# Fitting an antibody to ribosome-binding factor A

The target is ribosome-binding factor A from Calditerrivibrio nitroreducens, a member of a bacterial protein family that helps the small ribosomal subunit mature.

Target sequence: MKKETFRDRRVGELLKEEISRIVQYEVKNPNIHGLIITDVVVTKDLSLARVYIRSFDGTDMEVLRQELDLAKNFIYSKLKKSIKIKKVPSLSFFVDNTLDYASKIEELLKQVKQQD

Starting antibody Fv: VH: EVKLHQSGAELVNPGASVKISCKAPGYTSTSSIYEWVKQRPGHGLEWIGEIIASDGETNYNEKFKDKATFTADTSSNTAYMQLSSLTSDDSAVYYCAKNLLNYWGQGTTVTVSS VL: DIELTQSPSSMYASLGERVTITCKASQDIDGYLNWFQQKPGKSPKTLIYHADNLDDGVPSRFSGSGSGQDYSLIISSLEFEDMGIYYCLQDYSDPFTFGGGTKLELK

Predicted complex (target, then binder):
Amino acid sequence: MKKETFRDRRVGELLKEEISRIVQYEVKNPNIHGLIITDVVVTKDLSLARVYIRSFDGTDMEVLRQELDLAKNFIYSKLKKSIKIKKVPSLSFFVDNTLDYASKIEELLKQVKQQD
Amino acid sequence: EVKLHQSGAELVNPGASVKISCKAPGYTSTSSIYEWVKQRPGHGLEWIGEIIASDGETNYNEKFKDKATFTADTSSNTAYMQLSSLTSDDSAVYYCAKNLLNYWGQGTTVTVSS
Amino acid sequence: DIELTQSPSSMYASLGERVTITCKASQDIDGYLNWFQQKPGKSPKTLIYHADNLDDGVPSRFSGSGSGQDYSLIISSLEFEDMGIYYCLQDYSDPFTFGGGTKLELK
Repeated sequence: MKKETFRDRRVGELLKEEISRIVQYEVKNPNIHGLIITDVVVTKDLSLARVYIRSFDGTDMEVLRQELDLAKNFIYSKLKKSIKIKKVPSLSFFVDNTLDYASKIEELLKQVKQQD
Repeated sequence: EVKLHQSGAELVNPGASVKISCKAPGYTSTSSIYEWVKQRPGHGLEWIGEIIASDGETNYNEKFKDKATFTADTSSNTAYMQLSSLTSDDSAVYYCAKNLLNYWGQGTTVTVSS
Repeated sequence: DIELTQSPSSMYASLGERVTITCKASQDIDGYLNWFQQKPGKSPKTLIYHADNLDDGVPSRFSGSGSGQDYSLIISSLEFEDMGIYYCLQDYSDPFTFGGGTKLELK
């Protein structure tokens, strides 16, 4: 019997952190800026990861999604080298709605200010 | 390279509680998985459980569900474990770890006086 | 819970010797087996993840193998700094469980 319910949550959280790092520090596309990954939802068989994004600087979110989709293979290849999970899901990028957007931006800004 | 810093050693009376902190300094992230591990001298390692910091969801080893309580503060990159109703069996070194045990803290020694 | 049985529980070995430590799971864990090293007074450190993947910065004399229920950690040529306790861990099923450990001492 596989333990799939919490494993998809764990893989989602690991992907969220690592994709965020790759996009911030390794993707060299000037059109990709001011975005936050709000959630990564992984299927129970770990084959697919739905990556949800928002803009925090007013950039058109569909433009960001399209630019991420163009960079998908680069992001995936970096994931396979750096993330320590057995199965790396295929990536799909989606625009997230505005539910808890403002509170996530505020939290991120606090972390930057406390970095020093 | 992530370095986790845990709060210092604790000497406590039986029946008391203790709260151990685990900080990931110099790091900005909106998500994280923190794990907690117990090590008693000569007893190896036991996984206590984990917390997903972004939404506070916890997953406890059944053995520890009435002993340990996890919390996390994403604004400070700090996870906490509270141990309650302490007995001599709770005297151990407690480790925090991050992202499925890939990064470890230095350990916090808890000693419950007899 | 999935039980992990490590063998041996302790051993002595000479510098340059090939060392093999085994870990047997109570059920098939599909390669979800990790190896850690703990030196005296230090926290555990990852050596091998998912049966046979060497963690960053770990010397190439370490390797892992196995599948199903049976896994091994191999040190091809023992060095002084390899003293310590080695643990296997399964992350296939909750709760995660550790083997009992193998204490490795130099002769």

The site combines a helix carrying Arg7, Arg9, Arg10, Glu13, Leu14, Lys16 and Glu17 with loop residues including Phe6, Lys84, Ile85 and Lys86. Antibody residues are marked HC (heavy chain) or LC (light chain) and numbered sequentially along each chain, while unmarked residues are the target's. Every structure and effect on binding here comes from computation, not experiment.

Each trial modifies the running best, which at first is the starting design.

## Trial 1

What's the verdict on HC Y27K, HC N99V and LC H50D?

Prediction: Unfavourable, with weaker binding.

HC Asn99 packs against Leu14 and hydrogen-bonds to Glu17. Valine has no polar side chain for that bond and only grazes Leu14, and the neighbouring HC Lys98 loses its salt bridge to Glu17. LC Asp50 still holds Lys86 but gives up Ile85, while HC position 27 has no stable contact either way. Any of these losses could contribute.

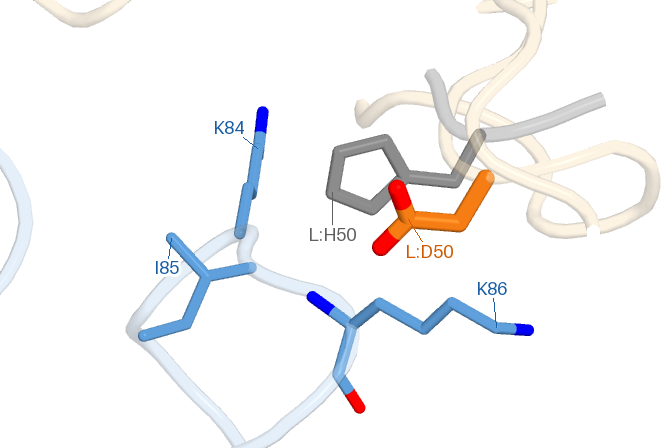
LC H50D beside Lys84, Ile85 and Lys86, with the old side chain gray, the new one orange and target residues blue. Each close-up shows one of several predicted models, with close polar atoms joined by dashes; the text counts only contacts that most of the models share.

## Trial 2

What verdict would you give HC S29Y, HC T30I and HC K98Y?

Prediction: Unfavourable; binding goes down.

HC Tyr98 packs against Glu17 and hydrogen-bonds to it, but lacks the charge that lets lysine form a salt bridge, which is a plausible cost. HC position 29 shifts its faint contact from Glu17 to Ser20, and HC position 30 remains unengaged.

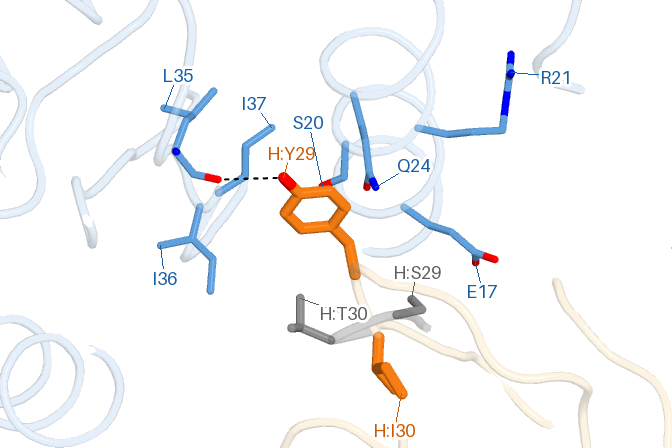
HC S29Y and HC T30I, with target residues including Glu17, Ser20 and Arg21.

## Trial 3

How do HC G26L, HC N102I and LC D91S change binding?

Prediction: They boost it, and this becomes the running best.

HC Ile102 packs against Lys84, which asparagine hardly reaches, and LC Asp56 gains a salt bridge to the same residue. Lysine can accept both, having a hydrocarbon stem and a charged tip. These gains may outweigh the backbone hydrogen bond to Arg7 lost at LC position 91. HC Leu26 makes no lasting contact.

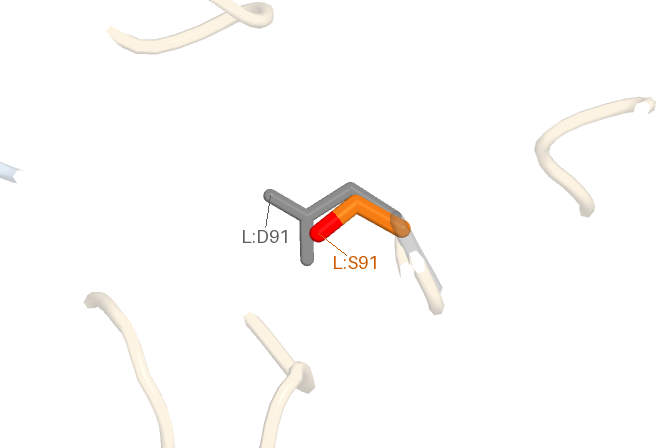
LC D91S, with no target residue near enough to draw.

## Trial 4

What's the verdict on HC L100Q, LC Y49D and LC F96E?

Prediction: Strongly unfavourable, with much weaker binding.

In the running best, HC Leu100 lies against Arg10 and Leu14, LC Tyr49 against Lys84, and LC Phe96 against Arg10. Polar or charged replacements probably strip away much of this packing, but the variant cannot be placed reliably, so its contacts are unknown.

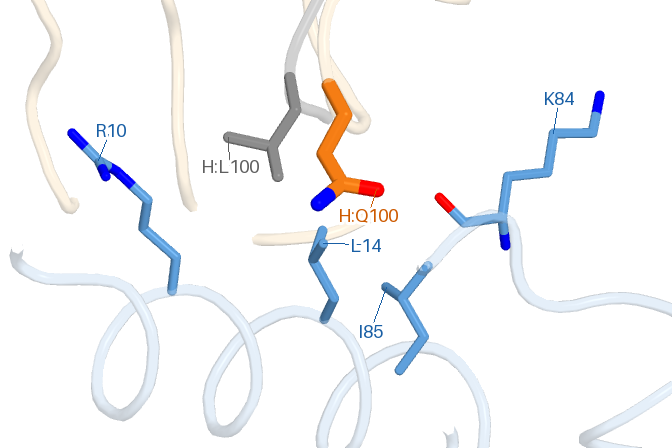
HC L100Q laid onto the earlier design's pose, near Arg10, Leu14, Lys84 and Ile85.

## Trial 5

What verdict would you give HC S31N, LC D56P and LC D94A?

Prediction: Unfavourable; binding goes down sharply.

The LC replacements remove the acids that pair with Lys84 and Arg10, while the HC replacement alters a serine that bonds to Glu13 and touches Lys16. Losing the salt bridges is a reasonable explanation, though no trustworthy bound structure emerges to confirm it.

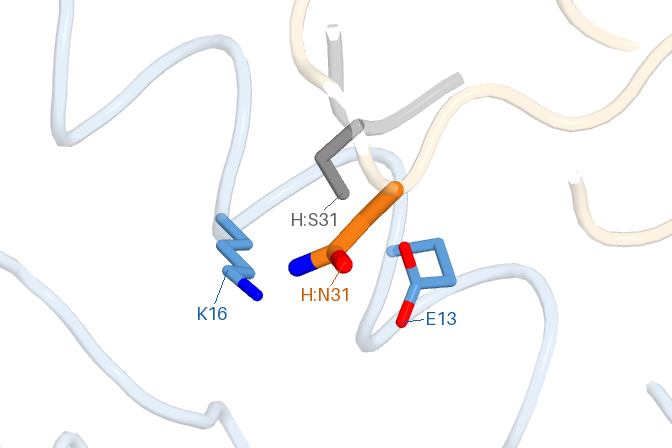
HC S31N laid onto the earlier design's pose, beside Glu13 and Lys16.

## Trial 6

How does HC L100F change binding?

Prediction: It erodes binding.

Phenylalanine packs against Arg10 and Leu14 as leucine does, but the adjacent HC Asn99 loses its hydrogen bond to Glu17. The bulkier ring may disturb the fit of the loop without reaching any new partner.

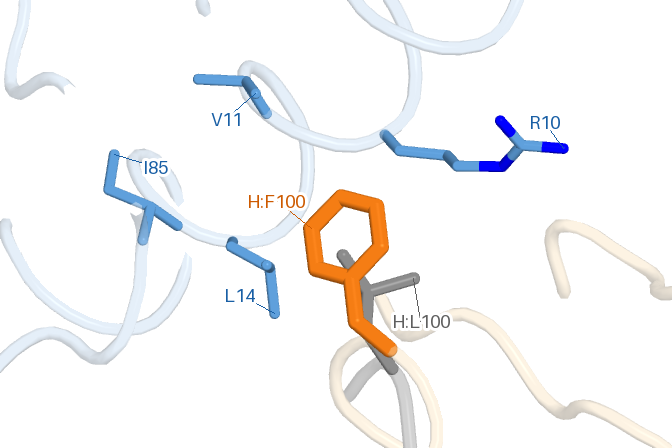
HC L100F among Arg10, Val11, Leu14 and Ile85.

## Trial 7

What's the verdict on HC I102G?

Prediction: Unfavourable, with weaker binding.

Glycine has no side chain to lay against Lys84. The salt bridge from LC Asp56 to Lys84 also disappears, as does the contact of HC Ser31 with Lys16. This lone replacement suggests that isoleucine both packs against Lys84 and helps position it for its acidic partner.

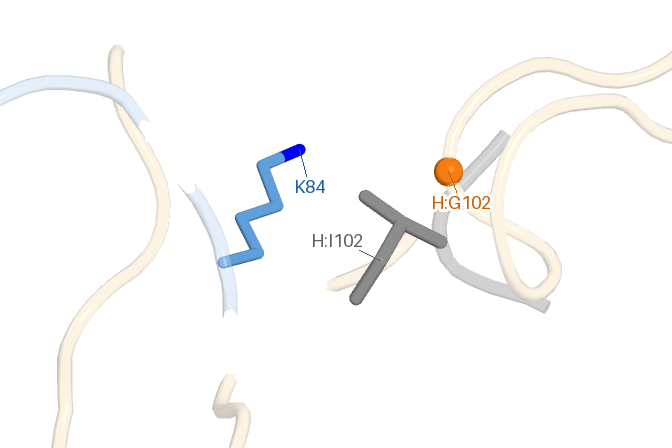
HC I102G beside Lys84.

## Trial 8

What verdict would you give HC I33V, HC D55S and HC N99G?

Prediction: Unfavourable; binding goes down.

Each side chain shrinks. HC Val33 no longer reaches Leu14, HC Ser55 drops the salt bridge to Arg9, and HC Gly99 loses the bond to Glu17 and most contact with Leu14. LC hydrogen bonds to Lys86 and Arg7 go too, leaving the damage too widespread to assign to one replacement.

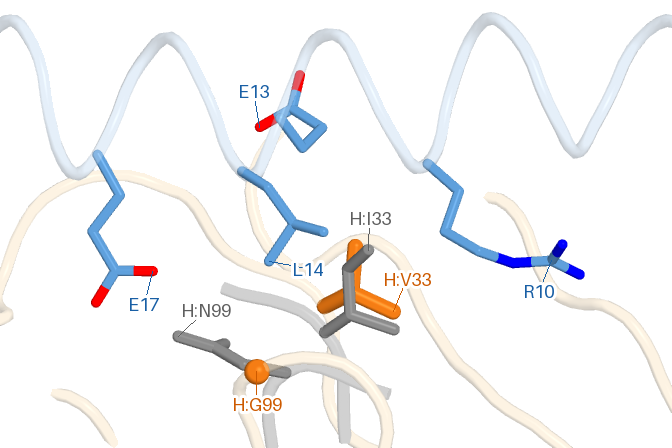
HC I33V and HC N99G with Arg10, Glu13, Leu14 and Glu17.

## Trial 9

How do HC Y34F, HC N99E and LC G31D change binding?

Prediction: They weaken it.

HC Glu99 loses asparagine's bond to Glu17 and only brushes Leu14, and HC Lys98 loses its salt bridge. Repulsion from Glu17 is possible, but similar losses accompany neutral valine in trial 1, so the missing asparagine may matter more. LC Asp31 gains packing against Lys86, and HC position 34 stays out of contact.

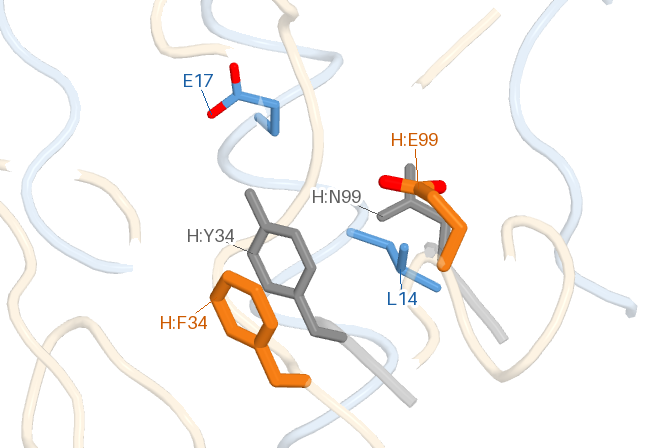
HC N99E and HC Y34F with Leu14 and Glu17.

## Trial 10

What's the verdict on LC Y49N?

Prediction: Unfavourable, with weaker binding.

This framework tyrosine rests against Lys84, which the smaller asparagine scarcely meets. LC His50 picks up contact with Lys84, but apparently cannot make up for the lost ring.

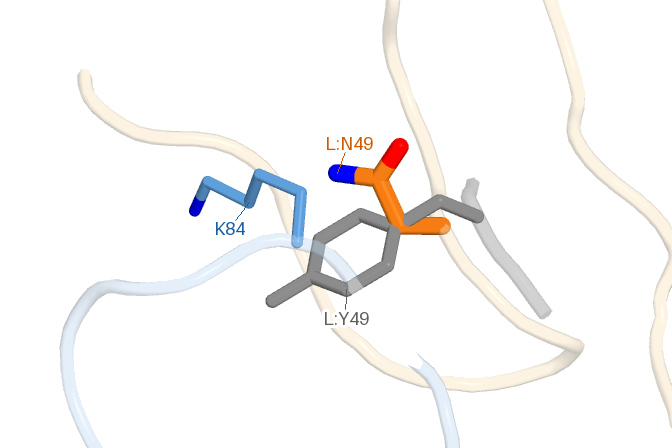
LC Y49N beside Lys84.

## Trial 11

What verdict would you give LC Y49F?

Prediction: Neutral; binding is about flat.

Phenylalanine preserves the packing against Lys84. Together with trial 10, this suggests that the ring does the work and the hydroxyl is dispensable. The running best keeps tyrosine.

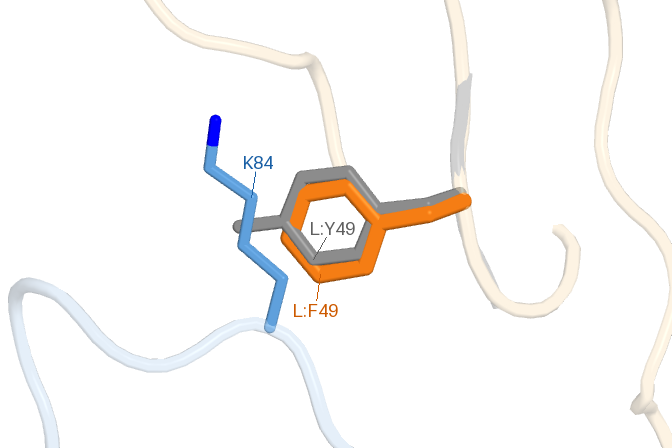
LC Y49F beside Lys84.

## Trial 12

How do HC S54H, HC E57L and LC Y49D change binding?

Prediction: They erode it.

HC His54 preserves the hydrogen bond to Glu13. HC Leu57 still meets Phe6 but cannot form glutamate's salt bridge to Arg9. LC Asp49 stays against Lys84, though its neighbour LC His50 loses a bond to the Lys86 backbone. Either lost bond, or the missing aromatic ring, could be responsible.

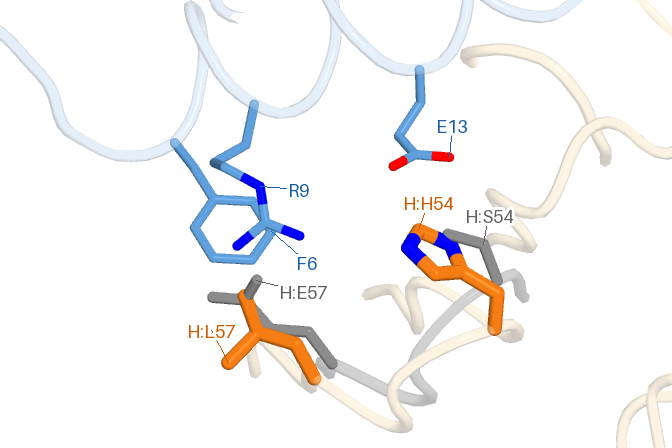
HC S54H and HC E57L with Phe6, Arg9 and Glu13.

## Trial 13

What's the verdict on HC E50D, HC A53K and LC S93E?

Prediction: Favourable: binding improves, and all three join the running best.

The shorter HC Asp50 gives up packing against Arg10 but retains the salt bridge. HC Lys53 brings a positive charge just within reach of Glu13, and HC Ser54 gains a backbone hydrogen bond to that glutamate. LC position 93 trades glancing contacts with Lys3 and Arg7 for one with Thr5. A better fit around Glu13 may explain the gain, though no replacement is tested alone.

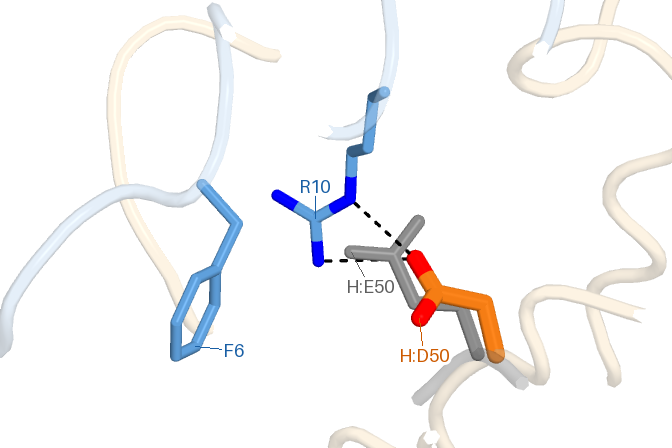
HC E50D with Phe6 and Arg10.

## Trial 14

What verdict would you give HC Y27W?

Prediction: Neutral; binding is essentially flat.

HC Tyr27 packs against Arg21 in the running best, whereas tryptophan finds no consistent partner. That peripheral contact seems to contribute little, and tyrosine stays.

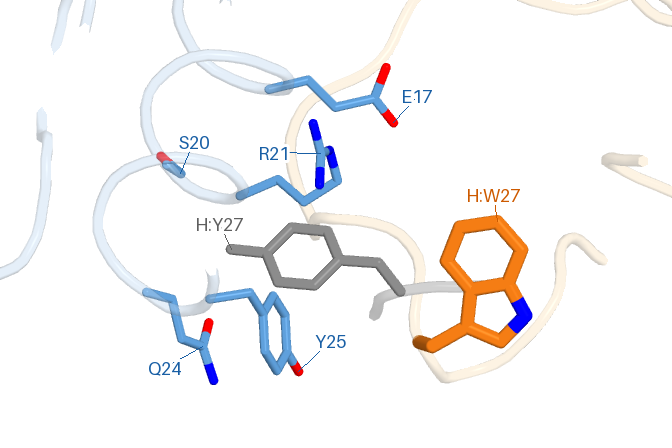
HC Y27W with Glu17, Ser20, Arg21, Gln24 and Tyr25.

## Trial 15

How does HC K98R change binding?

Prediction: It leaves binding much as it is.

Arginine maintains the salt bridge to Glu17, suggesting that positive charge matters more here than exact shape. The running best retains lysine.

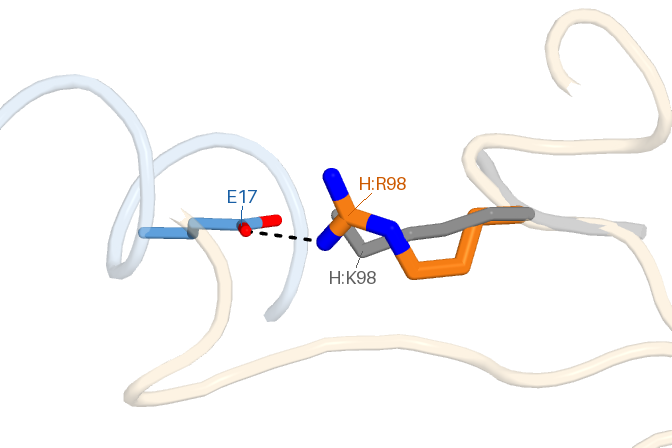
HC K98R beside Glu17.

## Trial 16

What's the verdict on LC D56N, LC E93V and LC F96L?

Prediction: Strongly unfavourable, with much weaker binding.

Uncharged LC Asn56 loses the salt bridge to Lys84, and LC Leu96 loses the ring's packing against Arg10. LC position 93 merely moves a light contact from Thr5 to Arg7. The salt bridge from LC Asp30 to Lys86 and the backbone bond from HC Ser54 to Glu13 also vanish, so the large drop may reflect accumulated losses.

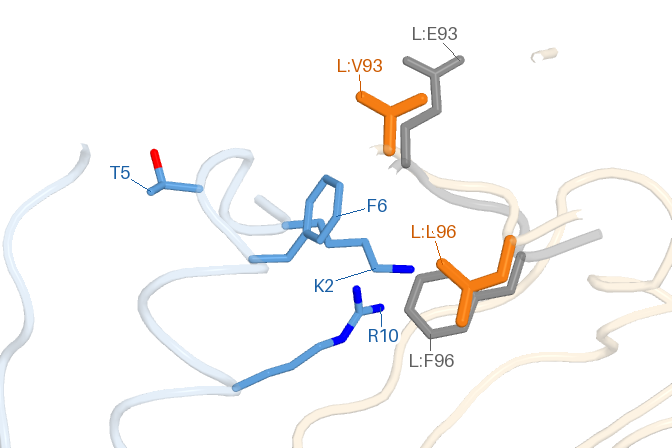
LC E93V and LC F96L with Lys2, Thr5, Phe6 and Arg10.

## Trial 17

What verdict would you give HC S31A?

Prediction: Favourable; binding goes up, and the replacement is kept.

Serine touches Lys16 and hydrogen-bonds to the Glu17 backbone. Alanine forfeits that bond but nestles against Glu13, Lys16 and Glu17. HC Lys53 gains a backbone hydrogen bond to Glu13, and HC Ser54 gains a bond to Lys16. Removing the hydroxyl may let these loops settle more snugly against the helix.

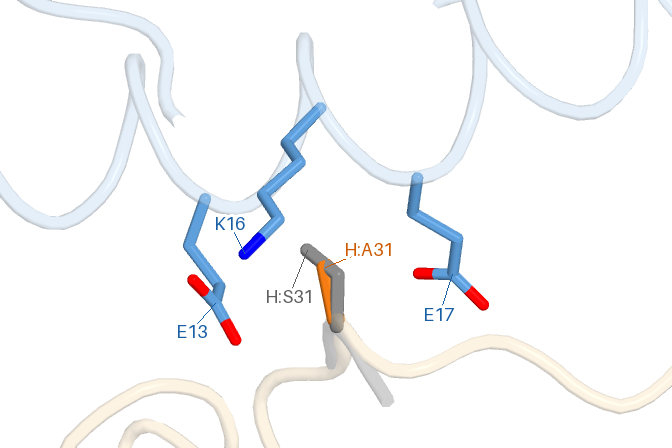
HC S31A with Glu13, Lys16 and Glu17.

## What this target wants from a binder

The overall best is the design from trial 17, which is predicted to bind far better than the start and has a confidently modelled interface. It carries G26L, S31A, E50D, A53K and N102I in the HC, and D91S and S93E in the LC.

Final sequence: VH: EVKLHQSGAELVNPGASVKISCKAPLYTSTASIYEWVKQRPGHGLEWIGDIIKSDGETNYNEKFKDKATFTADTSSNTAYMQLSSLTSDDSAVYYCAKNLLIYWGQGTTVTVSS VL: DIELTQSPSSMYASLGERVTITCKASQDIDGYLNWFQQKPGKSPKTLIYHADNLDDGVPSRFSGSGSGQDYSLIISSLEFEDMGIYYCLQSYEDPFTFGGGTKLELK

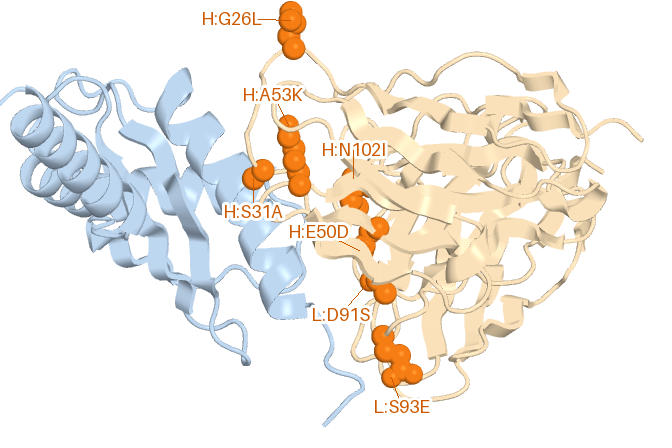
The final complex, with the target pale blue, the binder pale orange and side chains that differ from the start as orange spheres.

The predictions favour giving the target's basic residues both an acid and a surface to lie against. Arg10 pairs with HC Asp50 and LC Asp94 while packing against HC Ile33, HC Leu100 and LC Phe96. Lys84 pairs with LC Asp55 and LC Asp56 while resting against HC Ile102 and a ring at LC position 49, where tyrosine or phenylalanine serves. Lys86 similarly meets LC Asp30, LC Tyr32 and LC His50.

Along the helix, they favour small, nonpolar alanine at HC position 31, hydrogen bonds to Glu13 from HC positions 53 and 54, and lysine or arginine at HC position 98 for Glu17.

Single replacements argue against enlarging HC Leu100 to phenylalanine, cutting HC Ile102 to glycine or swapping LC Tyr49 for asparagine. Less directly, since the evidence comes from combined replacements, the predictions also favour keeping HC Asn99, LC Phe96 and the acids at LC positions 56 and 94.